Q: The target is the bacterial tRNA threonylcarbamoyladenosine biosynthesis protein TsaE: MEPEKISHFDPSGNIVLTDAQATLSLGITLGQNLTPGTVILLEGDLGSGKTTLVQGIGQGLGITESIVSPTFTLINEYTQGRIPLYHLDLYRLEPSEVVALNLETYWEGVEVIPGIVAIEWPERMSYKPDSYMRVLLTYGEDGTRQAQITSR

The starting minibinder is: RFNIHRIFQRVFANPEHRRIDAGMEAEVARIRELARQGMDPEEAQRRIDAVRDAGRRVNLEFVAAEMAKE

Predicted starting complex, target first:
Amino acid sequence: MEPEKISHFDPSGNIVLTDAQATLSLGITLGQNLTPGTVILLEGDLGSGKTTLVQGIGQGLGITESIVSPTFTLINEYTQGRIPLYHLDLYRLEPSEVVALNLETYWEGVEVIPGIVAIEWPERMSYKPDSYMRVLLTYGEDGTRQAQITSR
Amino acid sequence: RFNIHRIFQRVFANPEHRRIDAGMEAEVARIRELARQGMDPEEAQRRIDAVRDAGRRVNLEFVAAEMAKE
Repeated sequence: MEPEKISHFDPSGNIVLTDAQATLSLGITLGQNLTPGTVILLEGDLGSGKTTLVQGIGQGLGITESIVSPTFTLINEYTQGRIPLYHLDLYRLEPSEVVALNLETYWEGVEVIPGIVAIEWPERMSYKPDSYMRVLLTYGEDGTRQAQITSR
Repeated sequence: RFNIHRIFQRVFANPEHRRIDAGMEAEVARIRELARQGMDPEEAQRRIDAVRDAGRRVNLEFVAAEMAKE
């Protein structure tokens, strides 16, 4: 048995995404392979594909319900798949408002079922978890997208 | 220290919150329809952003009210 199998999964690097389907496919690969307790910090401008990536993660987890940016709720939780998906969007929150929410509950693994925590607009956080995956989505000059993935 | 997950669960189960959330979703849908009918796309986005910003403030108020019960 390989209890650490997913710990050898390392998508770090620069990935050219030729279209939105490529972004979706990257997300599917992440959802199929990432371990419970993984925190993903999603960076990129509006329209860069952050929510498409999360939709892919949800598909890779086996989630069939619609995954939408949690614009009004701050968080959407999906428990249908292999492990939970906690999708947060911190757009336009002040860092002090984020600190007040105690979001570390979602990755500390004590009070909630561990899952994938996907955070849009993490630059609103004044501190980060000890371990996380950072994904930066940018546009290339030829109309393609690029994902820069690093792990801490 | 409070459990924010349980706070969110109570907020999302609150019928008043659900009604407000549905109203905000309907407003965003209405603005998107106006954009399809010819509204300036930048104005439509500004209006959608304003609805989203107001909704987040409302959610923070519901969260604070639930926190006060702890």

A: Every structure and binding outcome here comes from prediction, not measurement.

Q: What does the binder swap Phe8Ile/Val63Ala do to binding?

A: Predicted binding becomes weaker, so the starting design stays the parent. The binder's Phe8, in helix 1, rests against the target's Leu74, Ile75 and Tyr106, while Val63, in helix 3, grazes target Leu101. The mutant cannot be placed reliably on the target. Smaller side chains may leave this hydrophobic patch underfilled, though the two effects can't be separated.

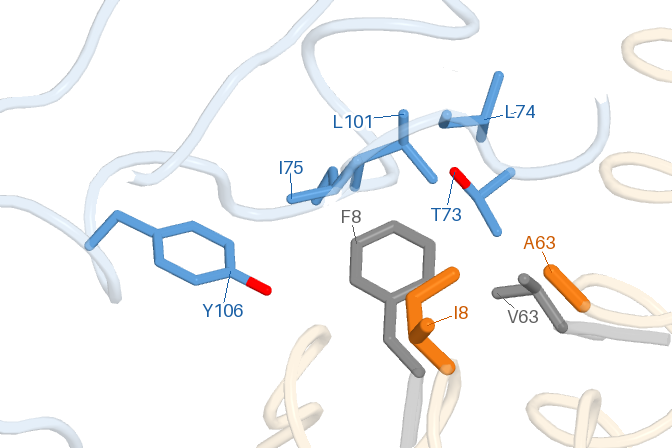
Phe8Ile/Val63Ala, with old side chains in gray, new ones in orange, and target residues including Leu74, Ile75, Leu101 and Tyr106 in blue. Here and below, any dashes link polar atoms that lie close in one sampled model; the text goes by what most predictions agree on, which may be fewer bonds.

Q: Is the His5Tyr mutant going to bind worse?

A: Yes, far worse, by prediction. His5, in binder helix 1, hydrogen-bonds to the target's Glu77 and lies against its Tyr106 and Val112. No dependable binding mode emerges with tyrosine, whose longer ring perhaps cannot fit there and keep the hydrogen bond.

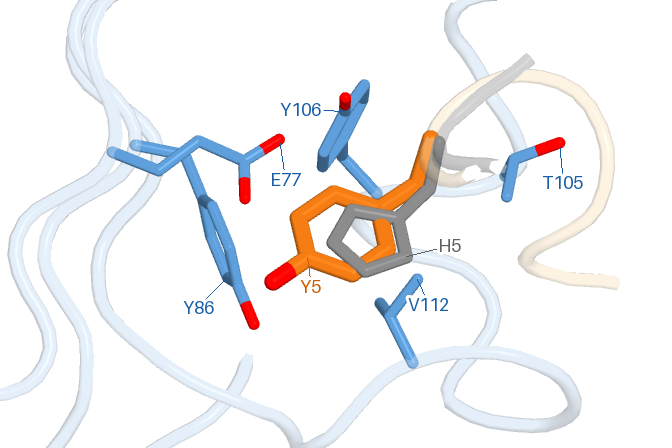
His5Tyr, laid onto the parent's pose, with target Glu77, Tyr106 and Val112.

Q: What's the verdict on Arg56Ile?

A: Favourable: predicted binding improves greatly, and this mutant becomes the parent. Arg56, in binder helix 3, contacts the target's Leu74 and Tyr91 and forms a salt bridge with its Asp89. Isoleucine gives up that bridge and nestles among target Phe72, Leu74, Arg92 and Leu93. The binder's Leu60 also reaches target Leu93, and its Arg52 meets target Arg92 despite their like charges. The site seems to prefer a compact hydrophobic group to a charge pair.

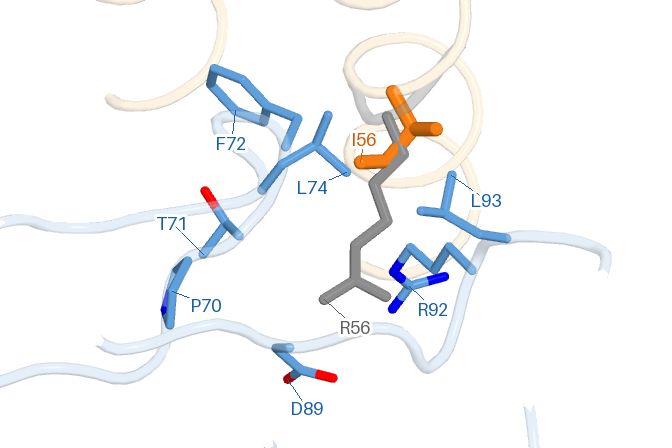
Arg56Ile with target Phe72, Leu74, Asp89, Arg92 and Leu93.

Q: What consequence does Ile4Arg/Asp49Arg have?

A: Modelled binding becomes much weaker. The binder's Ile4, in helix 1, sits against target Leu101, Thr105 and Tyr106, and its Asp49, in helix 3, pairs with target Arg92. The mutant's placement is uncertain. One swap puts a charge on a largely hydrophobic patch and the other could turn attraction into repulsion, so either might be responsible.

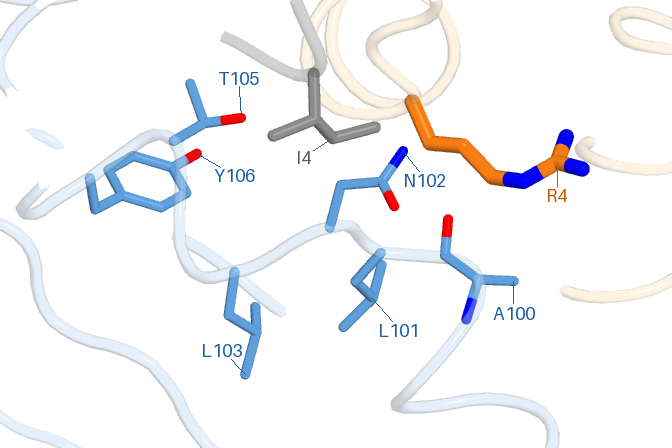
Ile4Arg with target Leu101, Thr105 and Tyr106.

Q: Will Arg52Glu/Arg57Glu bind worse than the parent?

A: Yes, it is predicted to. Both swaps are in binder helix 3. Arg52 touches the target's Thr71 and Arg92; glutamate keeps those contacts, adds target Phe72 and replaces the like-charge pairing with a salt bridge. But the binder's Arg57 hydrogen-bonds to the backbone of target Arg92 and bridges to target Glu97, whereas Glu57 holds no lasting contact. That loss plausibly outweighs the new bridge.

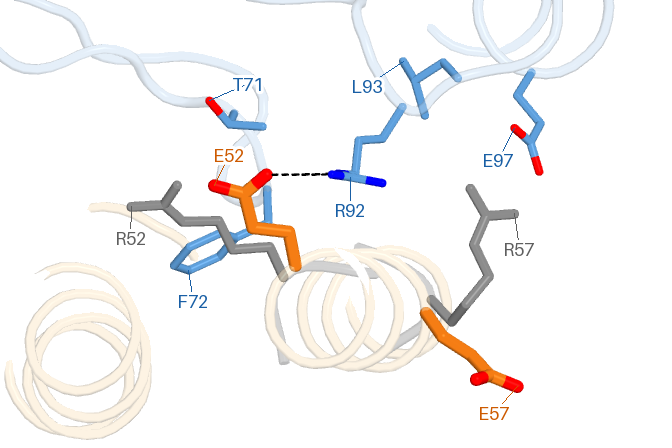
Arg52Glu/Arg57Glu with target Thr71, Phe72, Arg92 and Glu97.

Q: How does Ile56Gln fare?

A: Unfavourably, with much weaker predicted binding. Glutamine still touches the target's Leu74 and Arg92 but loses its Phe72 and Leu93. The binder's Asp53 also takes over from Arg52 against target Arg92. A polar amide is probably a poor substitute for isoleucine among these hydrophobic side chains.

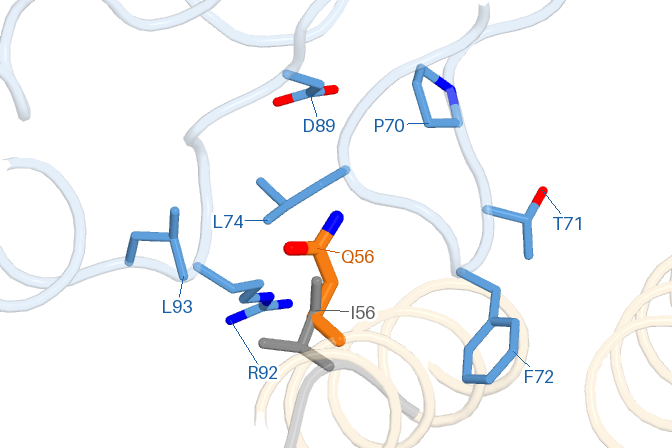
Ile56Gln with target Phe72, Leu74, Arg92 and Leu93.

Q: What happens to binding with Asp49Trp?

A: It is predicted to become far weaker. Tryptophan finds the target's Leu46 and Tyr91, but the salt bridge to its Arg92 disappears, and the binder's Arg52 loses touch with that arginine too. The added bulk apparently cannot make up for the charge pair.

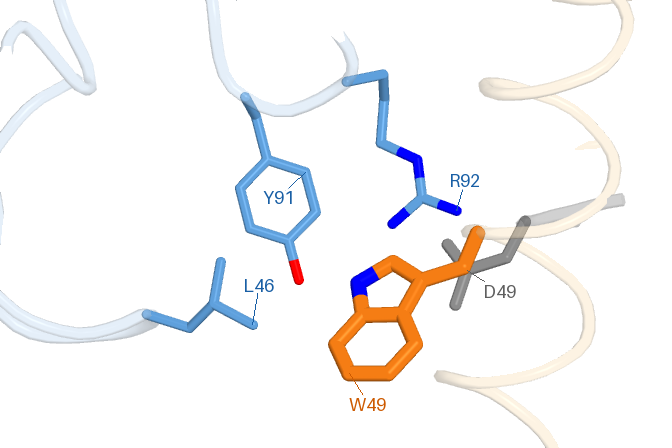
Asp49Trp with target Leu46, Tyr91 and Arg92.

Q: Is Asn59Leu going to bind worse?

A: No, it is predicted to bind better, and it joins Arg56Ile in the parent. Asn59, in binder helix 3, hydrogen-bonds to the backbone of target Phe72 and Thr73. Leucine instead leans on target Thr73 and Leu74. An amide must shed water to make interface hydrogen bonds, so a nonpolar group of similar size may offer more net benefit here.

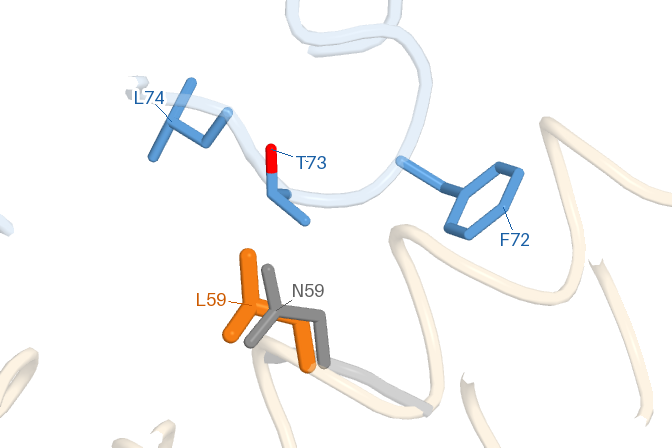
Asn59Leu with target Phe72, Thr73 and Leu74.

Q: What's the verdict on Ile56Arg in this parent?

A: Unfavourable, with a large drop in computed binding. Isoleucine contacts the target's Phe72, Leu74 and Arg92, while arginine keeps only Arg92, placing two positive charges together. The binder's Arg57 also loses its links to target Arg92 and Glu97. This again suggests that position 56 suits a nonpolar side chain.

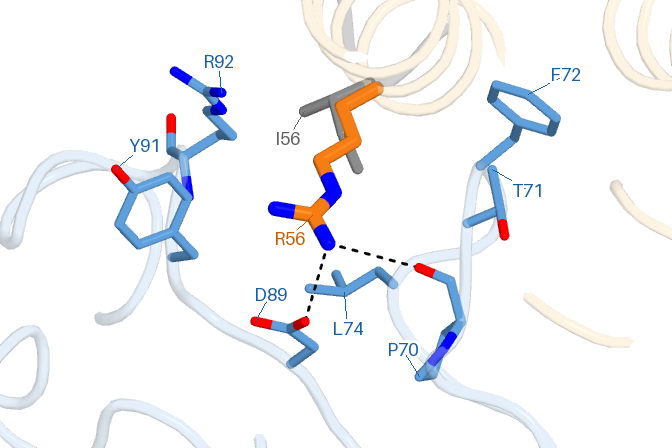
Ile56Arg with target Phe72, Leu74 and Arg92.

Q: How does Ile4Phe/His5Tyr affect binding?

A: Expected binding becomes much weaker. In the parent these binder neighbours cover the target's Leu101, Thr105, Tyr106 and Val112 and hydrogen-bond to its Glu77. With two larger rings, there is no trustworthy pose to inspect. His5Tyr is damaging alone in an earlier parent, so this says little about Ile4Phe itself.

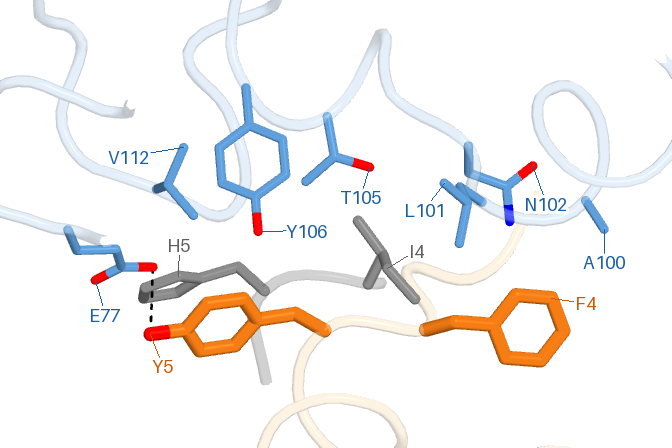
Ile4Phe/His5Tyr with target Glu77, Leu101, Thr105, Tyr106 and Val112.

Q: Will the His5Lys/Ile56Phe mutant bind worse?

A: Yes, worse in the model, although both new residues look well matched. Lysine forms a salt bridge with target Glu77 and stays against Tyr106 and Val112. Phenylalanine keeps isoleucine's partners and adds target Leu93, and binder Phe8 gains target Leu103. However, the binder's Phe12, Asp49 and Arg52 lose their links to target Thr73, Arg92 and Thr71, respectively. Either swap may shift the binder enough to cost more than it gains locally.

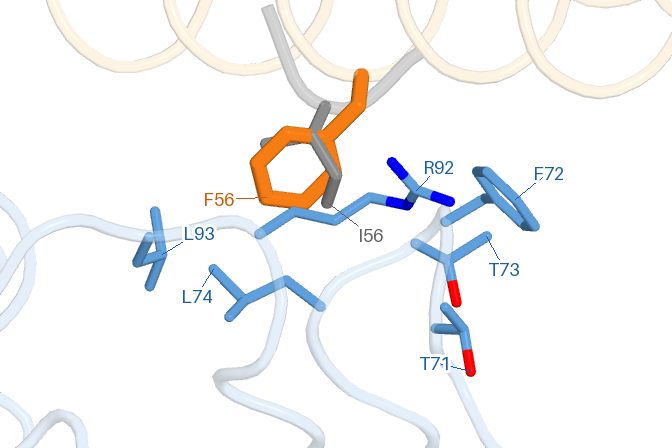
Ile56Phe with target Phe72, Leu74, Arg92 and Leu93.

Q: How does Phe8Ile/Arg52Glu come out?

A: Unfavourably, with far weaker predicted binding. The parent's Phe8 lies on target Leu74, Ile75 and Tyr106, and its Arg52 on target Thr71, Phe72 and Arg92. The mutant's own contacts are unresolved. Both mutants carrying Phe8Ile lack a reliable pose, which casts suspicion on losing the ring, but neither isolates that swap.

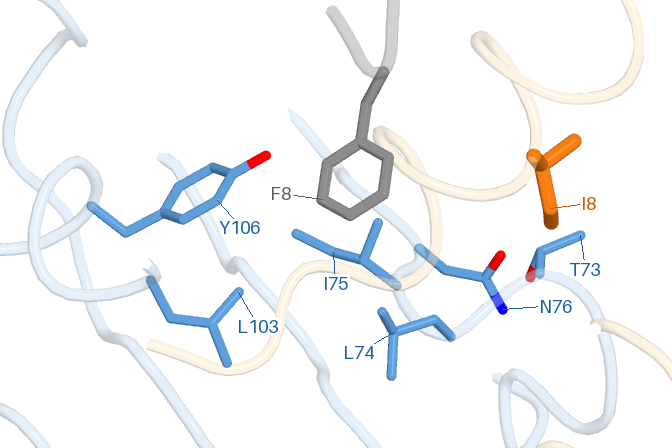
Phe8Ile, laid onto the parent's pose, with target Leu74, Ile75 and Tyr106.

Q: What consequence does Ala13Glu have?

A: Essentially none; predicted binding is about the same, and the parent keeps alanine. Neither side chain at this spot in binder helix 1 makes a persistent contact with the target, which probably explains why the charge is tolerated.

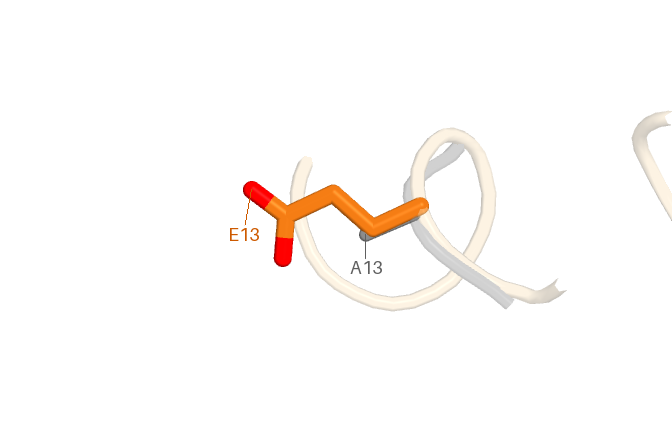
Ala13Glu, with no target residue near enough to be drawn.

Q: Is Leu60Val/Val63Tyr going to bind worse?

A: Yes, far worse, according to the prediction. In binder helix 3, Leu60 rests on the target's Leu93 and Leu101, and Val63 just brushes that same Leu101. The mutant has no convincing placement. Valine might fall short of the patch, tyrosine might crowd it, or both.

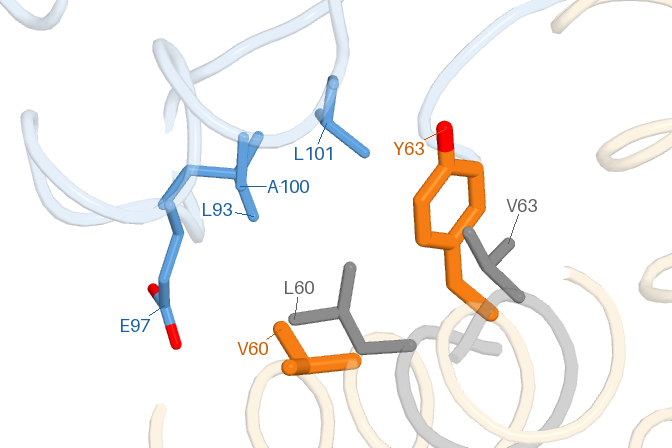
Leu60Val/Val63Tyr with target Leu93 and Leu101.

Q: What's the verdict on Arg52Lys?

A: Neutral. Computed binding is about unchanged, and arginine stays. Lysine touches the same target residues, Thr71, Phe72 and Arg92, and likewise holds a positive charge near that arginine. One long, positive side chain seems to serve as well as the other.

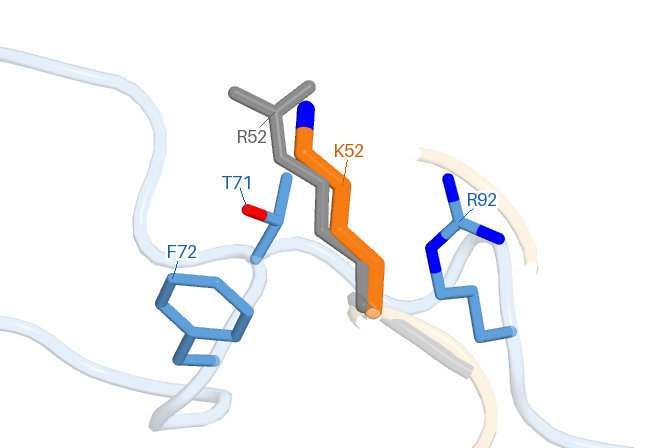
Arg52Lys with target Thr71, Phe72 and Arg92.

Q: What does Arg57Tyr do to binding?

A: Predicted binding becomes weaker. Tyrosine makes no stable contact, giving up arginine's hydrogen bond to the backbone of target Arg92 and its salt bridge with target Glu97. A new bridge between binder Arg6 and target Glu111 apparently doesn't compensate.

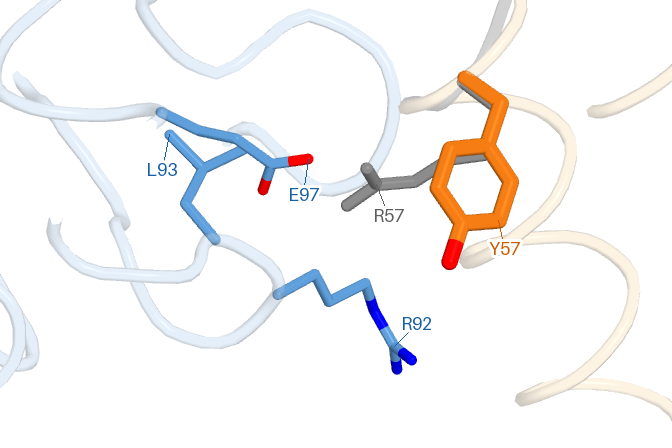
Arg57Tyr with target Arg92, Leu93 and Glu97.

Q: Will Ile4Gln bind worse?

A: Yes, it is expected to bind much worse. Glutamine keeps the target's Leu101 and Thr105 but trades Tyr106 for Asn102. The binder's Phe2 also comes off target Leu101, though its Phe8 gains target Leu103. This patch likely needs isoleucine's branched, nonpolar shape.

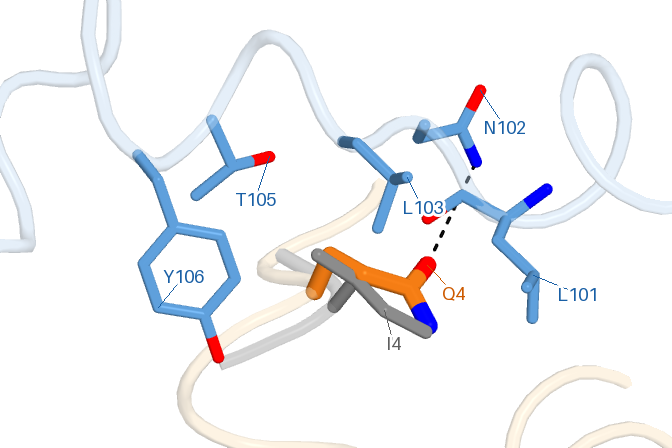
Ile4Gln with target Leu101, Asn102, Thr105 and Tyr106.

Q: How does Asp21Lys/Gln45Asp fare?

A: Favourably: predicted binding improves, and both swaps enter the parent. Asp21, in binder helix 2, only skims the target's Phe72 and Thr73, whereas lysine settles against both. Position 45, in helix 3, has no regular target contact before or after. The binder's Arg52 also no longer holds its charge close to target Arg92. Lysine's long hydrocarbon stem may supply useful packing, but neither swap is tested alone.

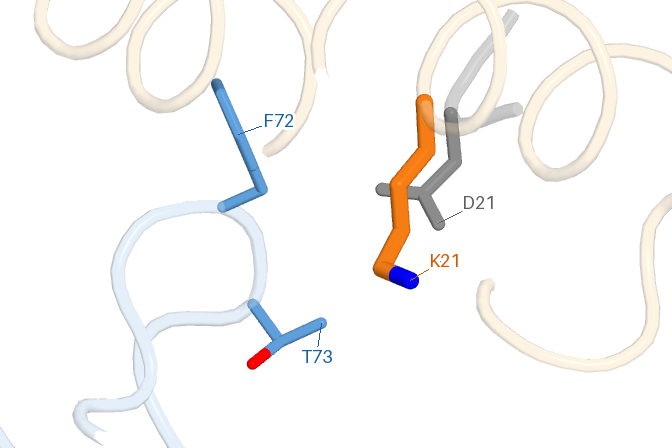
Asp21Lys with target Phe72 and Thr73.

Q: Which design is best overall?

A: The one carrying Asp21Lys/Gln45Asp/Arg56Ile/Asn59Leu. Its interface is confidently modelled, and it is predicted to bind far better than the start.

Its sequence is: RFNIHRIFQRVFANPEHRRIKAGMEAEVARIRELARQGMDPEEADRRIDAVRDAGIRVLLEFVAAEMAKE

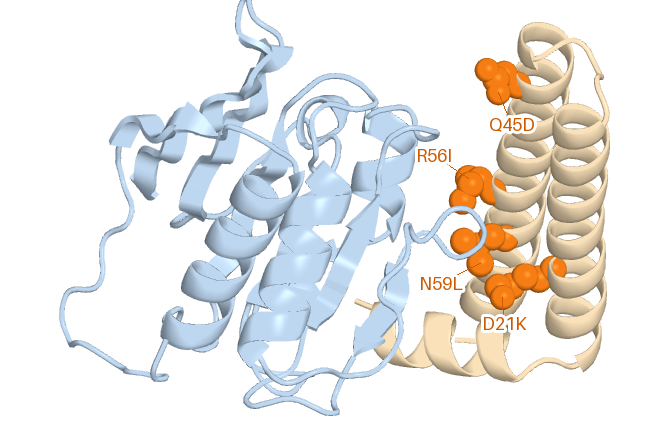
The whole final complex, with the target in pale blue, the binder in pale orange and the side chains that differ from the start as orange spheres.

Q: What does this target want from a binder?

A: The predictions favour compact hydrophobic side chains from helix 3 against the target's Phe72 to Leu74 stretch: isoleucine at 56 above all, and leucine at 59. In helix 1 they favour Ile4 on the target's Leu101 and Tyr106, and His5 hydrogen-bonded to its Glu77. The binder's Phe8, Leu60 and Lys21 also appear useful for packing, though that evidence comes only from paired swaps.

Around this core, they favour an acid at binder position 49 for target Arg92, and arginine at 57 for target Glu97 and the Arg92 backbone. Position 52 accepts arginine or lysine, and position 13 tolerates glutamate. They disfavour glutamine or arginine at 56, glutamine at 4, tyrosine at 5, and trading the salt bridges at 49 or 57 for aromatic bulk.